# Side-chain swaps in a minibinder for ribosomal protein uS17

The target is bacterial small ribosomal subunit protein uS17.

Target sequence: MEKETVKTSKRREVTGIVTSNKMDKAVKVEVASSERHPQYSKIVKRKKVFFAHTNEELQIGDKVTIRESRPISKKIKWTVINKK

Starting minibinder: SEYAERERLINLAEFFISVAQGAARAERDGRAEEYMSLDEMIDDIVEIFEIFREAVRGYSRLRRAVRRLLRRVRRARSLNEVVRRLREFLRALQ

Predicted complex (target, then binder):
Amino acid sequence: MEKETVKTSKRREVTGIVTSNKMDKAVKVEVASSERHPQYSKIVKRKKVFFAHTNEELQIGDKVTIRESRPISKKIKWTVINKK
Amino acid sequence: SEYAERERLINLAEFFISVAQGAARAERDGRAEEYMSLDEMIDDIVEIFEIFREAVRGYSRLRRAVRRLLRRVRRARSLNEVVRRLREFLRALQ
């Protein structure tokens, strides 16, 4: 069930790979950047790193989809919604 | 399970191929400073795949593939070589 009663067009979803699961209830997710976004010059030229909340035990190498959420902590602003 | 570990290894290899190809193209185009260096790429690959040495000890095909990848990537002299080693690794998992 989607948590929010109000759908916003600004909640982004991204698919990436779990590269760290050392945090409690959170994982580090990395996404290989597309090479074609000049507006994000530094980010597009390197891999992107996201920190996402999860209640699942995810393993390094799992492919996941994460969605923007209200900040759960200072740096955890995404939530894992699917493990692929 | 062996299937689950193989899928994770495949996911990681495909990720690093994508990143390494981007870096190699940037290097060829004179934009190398905008991407990860060879040494940074090797360090990240080694760090991640070393985690799997224990996880795949019981699966001989995966164990051999991971050992070979780590040995060859550590010795890689170019980003293109890193891509080649990752592709060889993917083929060995099939």
């Amino acid at each position: 069930m989607e948590k929010e009663t109000v759908k916003t067009s600004k909640r982004r979803e991204v698919t990436g790979i779990v590269t760290s699961n050392k945090m409690d209830k959170a994982v580090k997710v990395e996404v290989a950047s597309s090479e074609r976004h000049p507006q994000y010059s530094k980010i597009v030229k390197r891999k992107k790193v996201f920190f996402a909340h999860t209640n699942e035990e995810l393993q390094i190498g799992d492919k996941v989809t994460i969605r923007e959420s209200r900040p759960i902590s200072k740096k955890i602003k995404w939530t894992v919604i699917n493990k692929k | 399970s062996e299937y689950a570990e193989r899928e994770r290894l495949i996911n990681l290899a495909e990720f690093f191929i994508s990143v390494a190809q981007g870096a190699a193209r940037a290097e060829r185009d004179g934009r190398a400073e905008e991407y990860m260096s060879l040494d940074e790429m090797i360090d990240d690959i080694v760090e991640i795949f070393e985690i799997f040495r224990e996880a795949v000890r019981g699966y001989s095909r995966l164990r051999r593939a991971v050992r070979r990848l780590l040995r060859r990537v550590r010795r890689a002299r170019s980003l293109n070589e890193v891509v080649r080693r990752l592709r060889e690794f993917l083929r060995a998992l099939q």

Nothing here is measured in a lab: every structure and every outcome is a computational prediction.

## 1. D29A

Problem: Describe the change in predicted affinity when the binder receives the swap D29A.

Solution: Predicted affinity holds about steady. Binder position 29, in helix 1, makes no lasting contact with the target as either aspartate or alanine, so its charge seems to matter little. The starting sequence remains the working design.

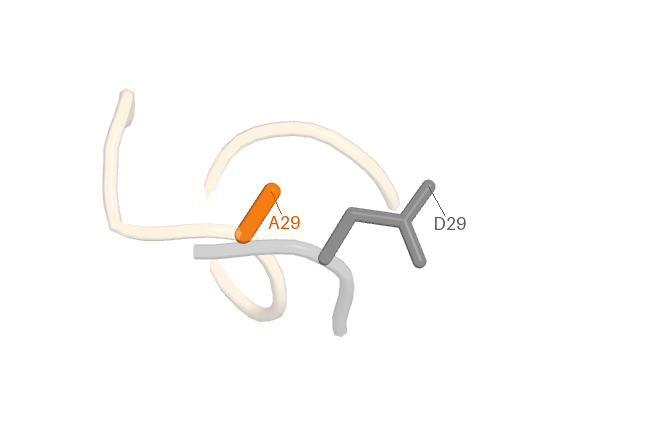
D29A, with the old side chain gray and the new one orange; target residues, blue in other close-ups, are too distant to be drawn. Dashes in these pictures mark polar contacts in a single prediction; the discussion ignores those that don't recur across predictions.

## 2. L12E + R25N

Problem: If we make L12E + R25N, do we lose predicted affinity?

Solution: Yes, it falls sharply, and no reliable bound pose emerges. Both swaps are in binder helix 1, where L12 rests against target I17 and G61 and R25 has no steady partner. Pushing a charged glutamate against a nonpolar surface is the likelier cause, though the swaps are not separated. Neither is kept.

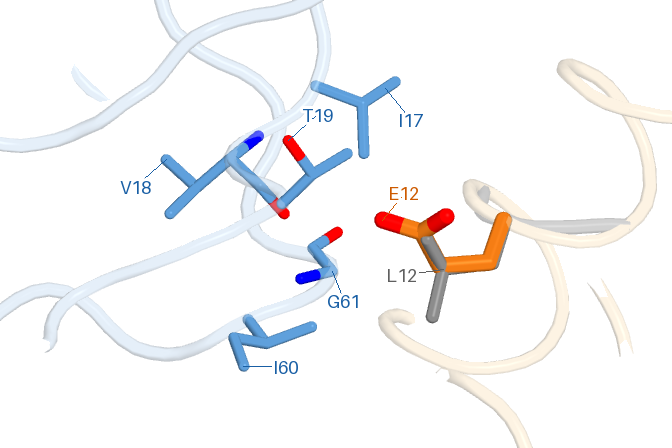
L12E, laid onto the earlier design's pose, with target I17, I60 and G61.

## 3. F15W

Problem: Does F15W improve predicted binding, or is it a liability?

Solution: It is a severe liability in the prediction. Binder F15, in helix 1, lies across target I17, E30, V31, A32 and K47. With tryptophan, the binder cannot be placed with confidence, which suggests that the larger double ring fits this patch poorly. The working design keeps F15.

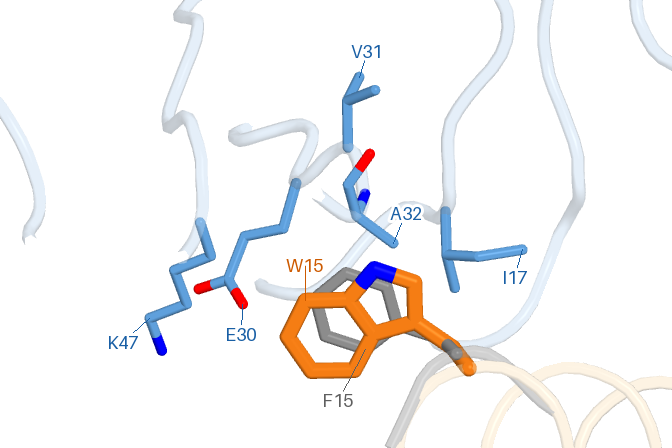
F15W with target I17, E30, V31, A32 and K47.

## 4. N11H

Problem: Summarise the binding consequence of N11H.

Solution: Predicted binding is greatly reduced. Binder N11, in helix 1, hydrogen-bonds to the backbone of target G61 and leans on target K63. Histidine yields no convincing complex. Its ring can form hydrogen bonds too, but probably cannot match the geometry of the compact amide. N11 stays.

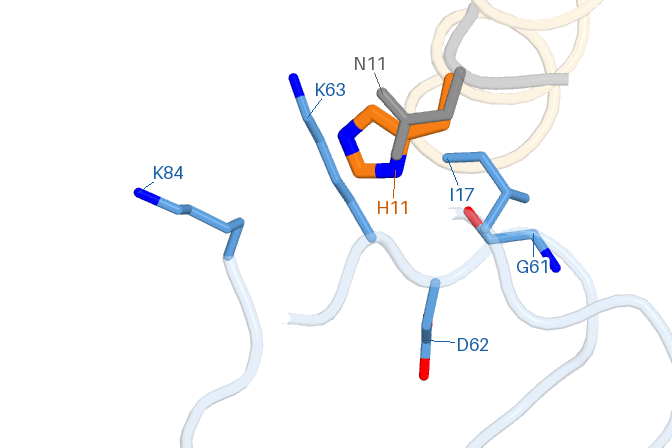
N11H with target I17, G61, D62 and K63.

## 5. V19L

Problem: Does V19L help or hurt?

Solution: It helps predicted binding. Binder V19, in helix 1, touches only target A32. Leucine keeps that contact and also reaches target K47. Lysine has a long hydrocarbon stem, so extra nonpolar packing plausibly explains the gain. V19L enters the working design.

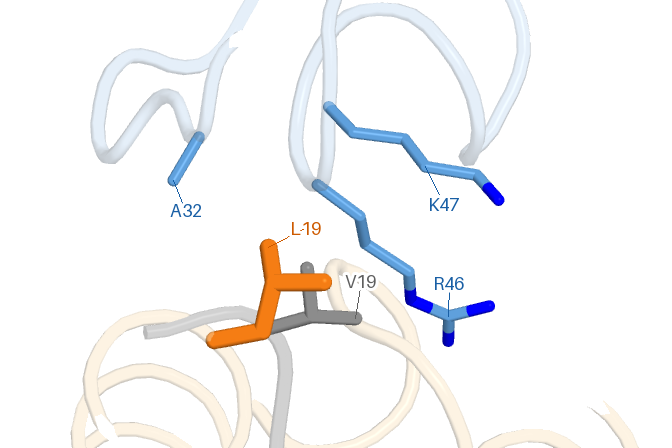
V19L with target A32, R46 and K47.

## 6. F15W + S60P

Problem: Describe the change in predicted affinity resulting from F15W + S60P.

Solution: Predicted affinity falls. Binder W15 retains phenylalanine's contacts with target I17, E30, V31 and A32 and adds K47, but binder L19 loses its hold on target A32. Binder position 60, in helix 3, has no steady contact before or after. Proline may disturb that helix, but variant 3 points to tryptophan, perhaps crowding its neighbour here. Both swaps are dropped.

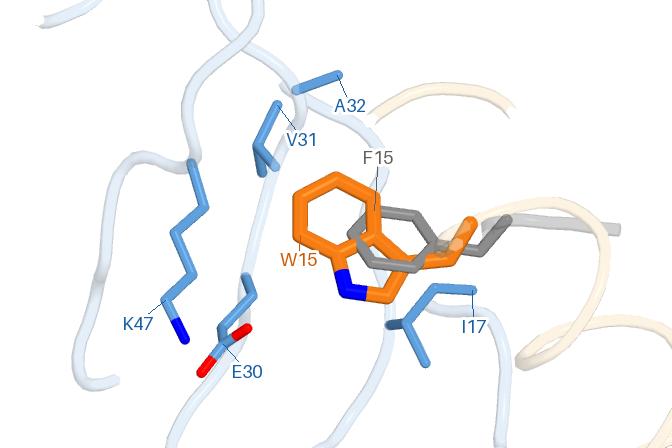
F15W beside target I17, E30, V31, A32 and K47.

## 7. N11W

Problem: If we make N11W, do we lose affinity?

Solution: Yes, predicted affinity drops steeply, leaving no dependable pose. The swap replaces the binder amide that bonds to the backbone of target G61. As with histidine, a bulky ring seems unsuited to such a close approach to the target's main chain. The working design is unchanged.

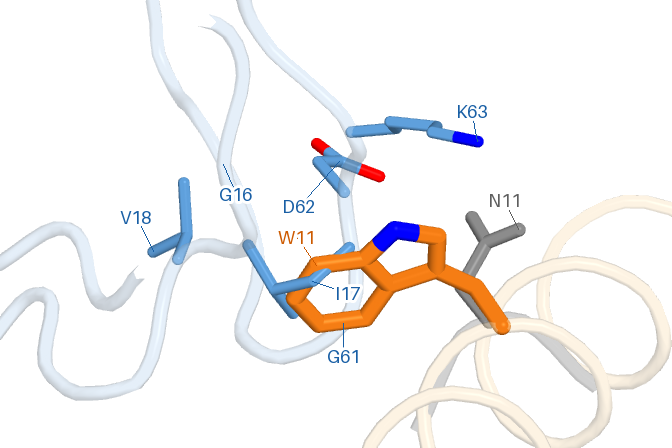
N11W, laid onto the earlier design's pose, with target I17, G61, D62 and K63.

## 8. R8S

Problem: Does R8S improve binding, or is it a liability?

Solution: It is predicted to be a major liability. Binder R8, in helix 1, lies along target Q59 and G61 and forms a salt bridge with target D62, despite the nearby positive charge of target K83. Serine gives no trustworthy pose, presumably because it offers neither the reach nor the charge. R8 stays.

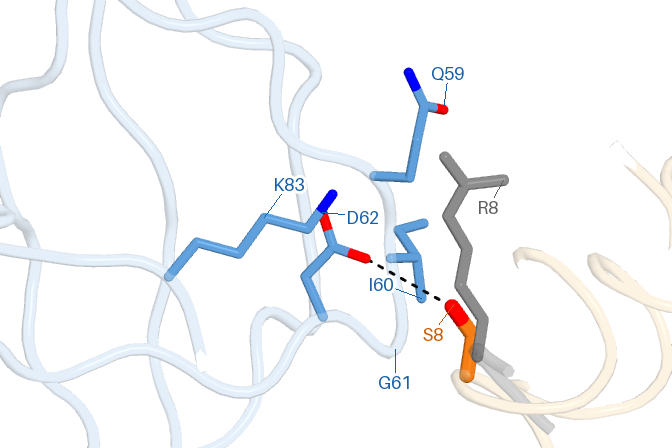
R8S with target Q59, G61, D62 and K83.

## 9. R8Y

Problem: Summarise the binding consequence of R8Y.

Solution: Modelled binding is much weaker, and the binder's placement becomes uncertain. Tyrosine is large enough to offer packing surface, but cannot replace arginine's salt bridge with target D62. Size alone appears insufficient here, and the swap is set aside.

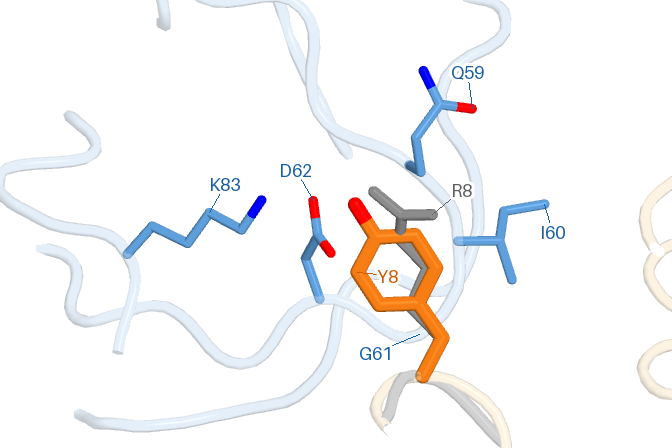
R8Y, laid onto the earlier design's pose, with target Q59, G61, D62 and K83.

## 10. V46I

Problem: Does V46I help or hurt?

Solution: Neither, as predicted binding is about the same. Binder position 46, in helix 2, has no persistent target contact with either side chain, so the added carbon has nothing evident to contribute at the interface. The working design keeps valine.

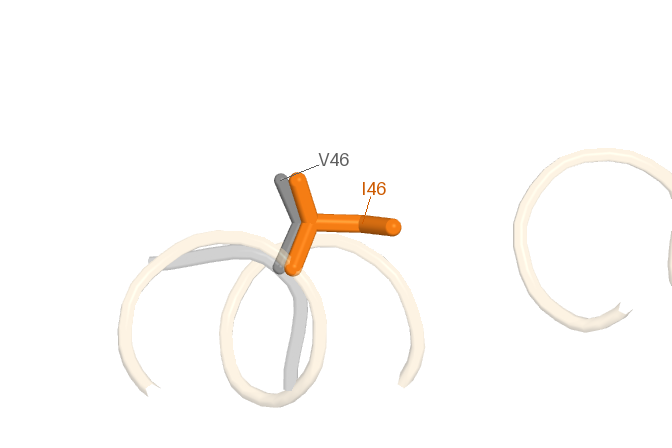
V46I, with no target residue near enough to be drawn.

## 11. L12E + E34Q

Problem: Describe the change in predicted affinity resulting from L12E + E34Q.

Solution: Predicted affinity falls a long way, with no credible pose. Binder E34, in a loop, only grazes target R46, whereas L12 sits against target I17 and G61. L12E is shared with variant 2, which strengthens the inference that this spot rejects a charge, although it again has a companion swap. Neither is carried forward.

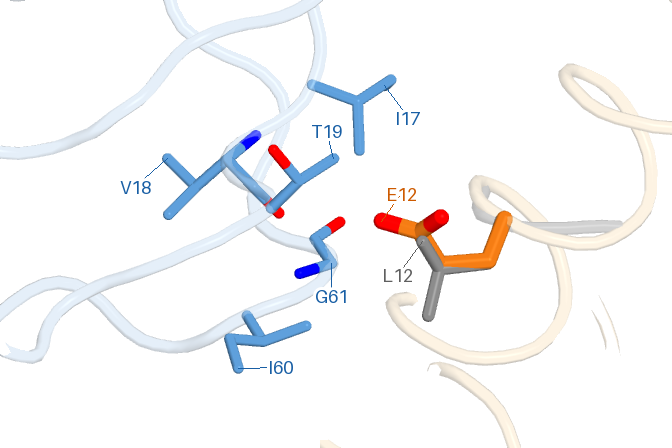
L12E, overlaid on the earlier design's pose, with target I17, I60 and G61.

## 12. E40D

Problem: If we make E40D, do we lose affinity?

Solution: No, predicted affinity is roughly kept. Binder E40, in helix 2, has no steady partner, while the shorter aspartate forms a salt bridge with target K45. The new pair brings no clear benefit, perhaps because water competes well for both charges. The working design retains E40.

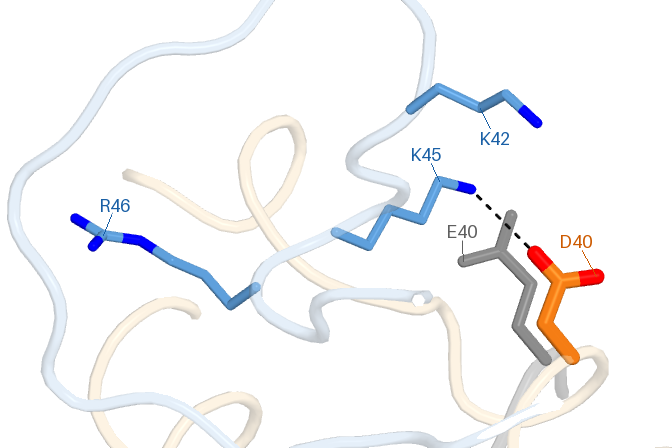
E40D with target K42, K45 and R46.

## 13. F52Y

Problem: Does F52Y improve binding, or is it a liability?

Solution: It is a liability for predicted binding. Binder F52, in helix 2, presses against target I60. Tyrosine keeps that contact and adds a hydrogen bond to the I60 backbone, but binder L12 loses contact with target I17. Accommodating the hydroxyl may cost more in nearby packing than the bond returns. The swap is dropped.

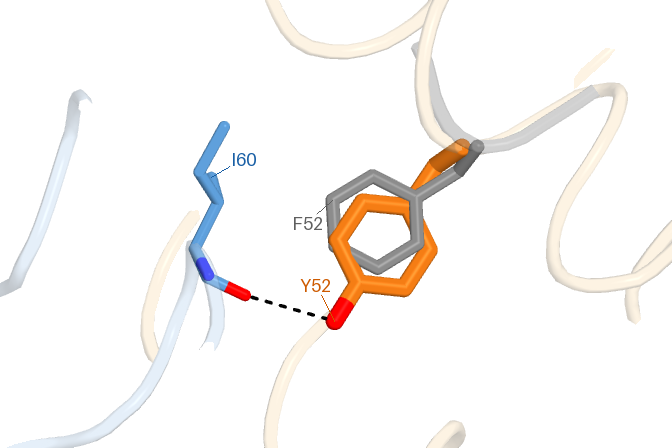
F52Y with target I60.

## 14. E34G

Problem: Summarise the binding consequence of E34G.

Solution: Predicted binding is enhanced. Binder loop residue 34 only brushes target R46 before and after, so its contacts do not explain the gain. The pose does shift, and glycine's flexible backbone may let the binder settle differently. E34G joins the working design.

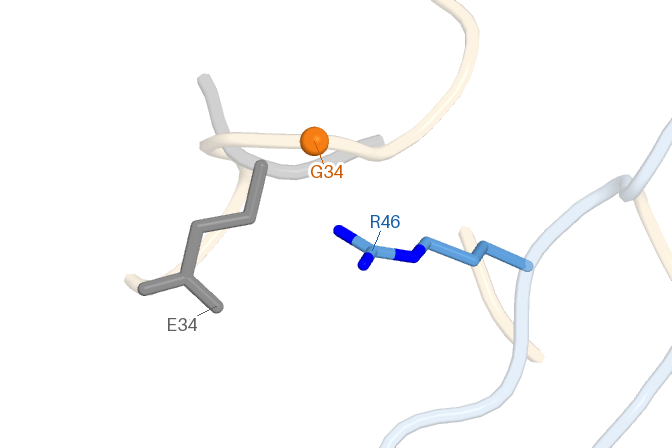
E34G, with the old binder laid onto the new pose, beside target R46.

## 15. F15Y + D29A

Problem: Does F15Y + D29A help or hurt?

Solution: It helps, by prediction. Binder Y15 preserves the ring's contacts with target I17, E30, V31 and A32 and adds a hydrogen bond to E30. Binder position 29 still has no steady contact. Since D29A alone is neutral in variant 1, tyrosine is the likely contributor, offering a polar group without tryptophan's bulk. Both swaps enter the working design.

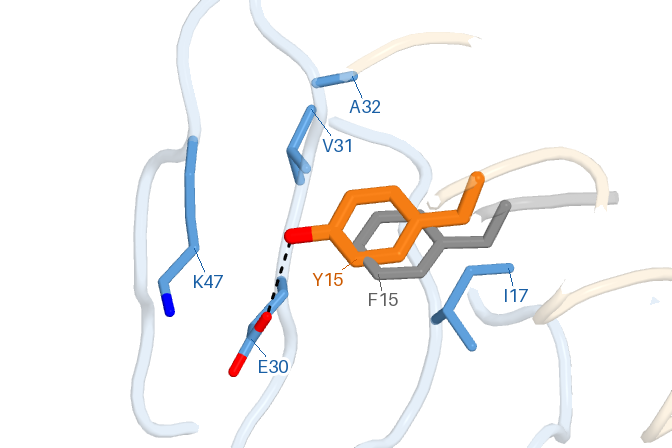
F15Y with target I17, E30, V31, A32 and K47.

## 16. Y35Q + F52M

Problem: Describe the change in predicted affinity resulting from Y35Q + F52M.

Solution: Predicted affinity rises. In the binder's loop, Y35 rests on target R46, while Q35 instead hydrogen-bonds to the backbone of target K45. Binder M52 maintains the contact with target I60, which binder L12 now also reaches. Flexible methionine may allow closer packing, and glutamine may anchor the loop, but their effects cannot be separated. The working design takes both.

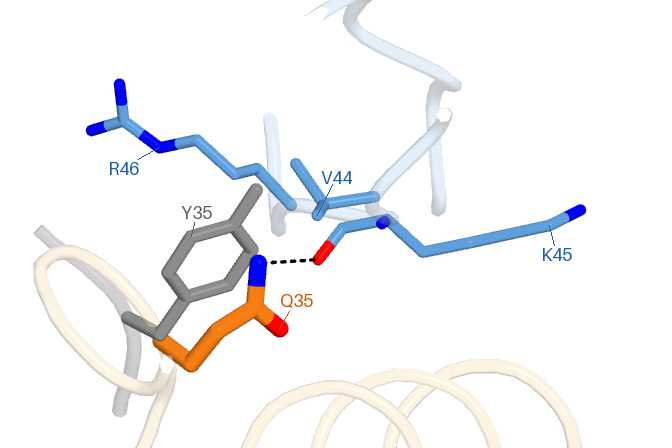
Y35Q with target V44, K45 and R46.

## 17. Q35R + D44I

Problem: If we make Q35R + D44I, do we lose affinity?

Solution: Yes, predicted affinity falls. Binder R35 loses glutamine's bond to the backbone of target K45 and finds no steady replacement. In binder helix 2, D44 forms a salt bridge with target K47, which isoleucine scarcely reaches. Either loss could be responsible, and both swaps make the binder more positive beside a basic stretch of the target. Neither is kept.

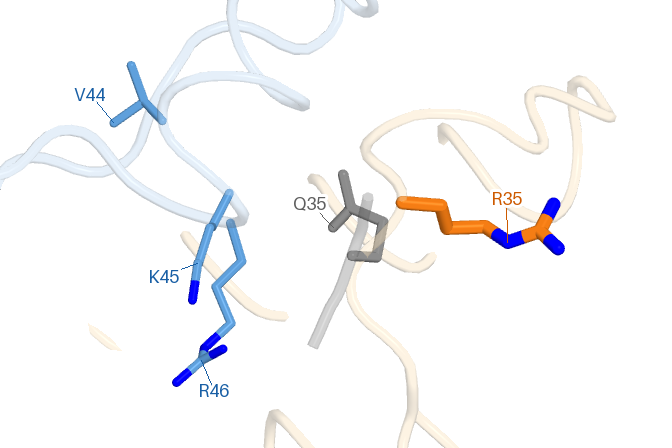
Q35R with target V44, K45 and R46.

## 18. R8V

Problem: Does R8V improve binding, or is it a liability?

Solution: It is a serious predicted liability, leaving no well-defined complex. Short, neutral valine cannot reproduce arginine's salt bridge with target D62 and is unlikely to span target Q59 and G61. Together with serine and tyrosine, it suggests that binder position 8 needs a long, positive side chain. R8 remains.

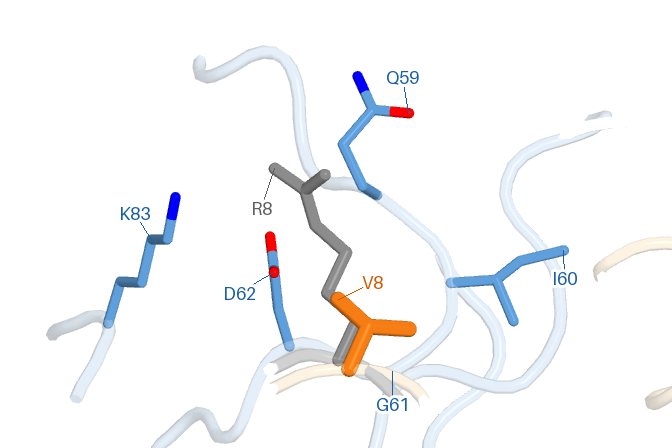
R8V with target Q59, G61, D62 and K83.

## 19. L12P + R31P

Problem: Summarise the binding consequence of L12P + R31P.

Solution: Predicted binding is drastically reduced, and no pose can be trusted. Binder L12 now contacts target I17, I60 and G61, while binder loop residue R31 only skims target H37 and K42. Proline at 12 would remove leucine's packing surface and could kink helix 1, though a stiffened loop may contribute too. The working design is unchanged.

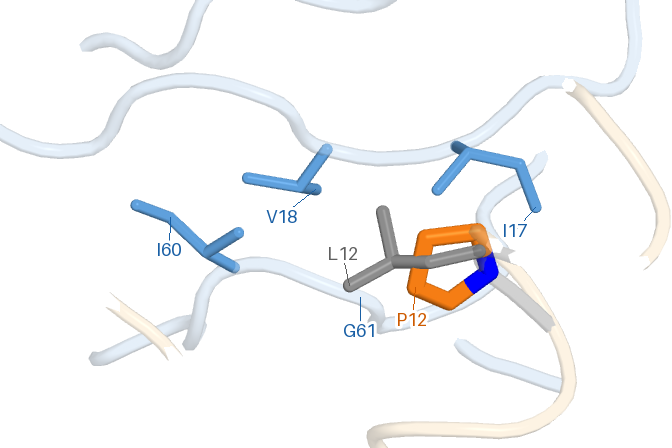
L12P, laid onto the earlier design's pose, with target I17, I60 and G61.

## What this target wants from a binder

The best design is variant 16, which carries F15Y + V19L + D29A + E34G + Y35Q + F52M. Its predicted binding is far better than that of the start, and its interface is modelled with confidence.

Final minibinder: SEYAERERLINLAEYFISLAQGAARAERAGRAEGQMSLDEMIDDIVEIFEIMREAVRGYSRLRRAVRRLLRRVRRARSLNEVVRRLREFLRALQ

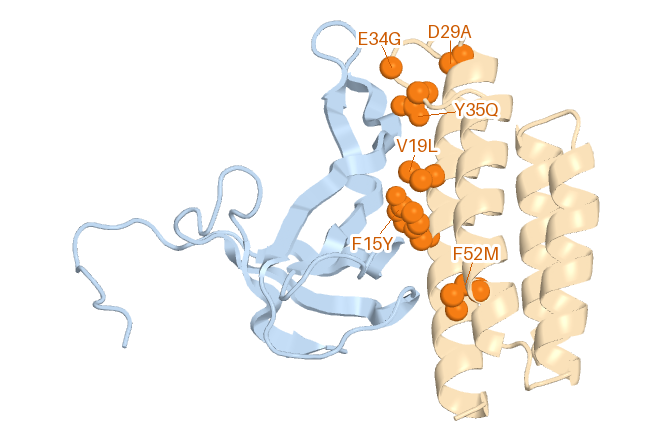
The whole final complex, with the target pale blue, the binder pale orange and the side chains that differ from the start as orange spheres.

The predictions favor an interface carried by one face of binder helix 1. Position 8 prefers arginine, which pairs with target D62, and position 11 a compact asparagine that bonds to the backbone of target G61. Nonpolar leucine at 12 covers target I17, I60 and G61. Position 15 suits a single aromatic ring, apparently best as tyrosine bonded to target E30, and leucine at 19 reaches both target A32 and K47.

The loop and helix 2 provide support. The favored binder has glycine at 34, glutamine at 35 bonded to the backbone of target K45, and aspartate at 44 opposite target K47, although the last two are never varied alone. Nonpolar side chains complete the site: binder I48 meets target T19, and binder I51 and M52 meet target I60. The two binder isoleucines are untested.

The predictions argue against neutral replacements at binder position 8, rings at 11, tryptophan at 15 and tyrosine at 52. Paired swaps also count against glutamate or proline at 12, and against giving up the polar contacts at 35 and 44 together. An added hydrogen bond or salt bridge is not enough in itself to raise predicted affinity, so judge each alongside the packing around it.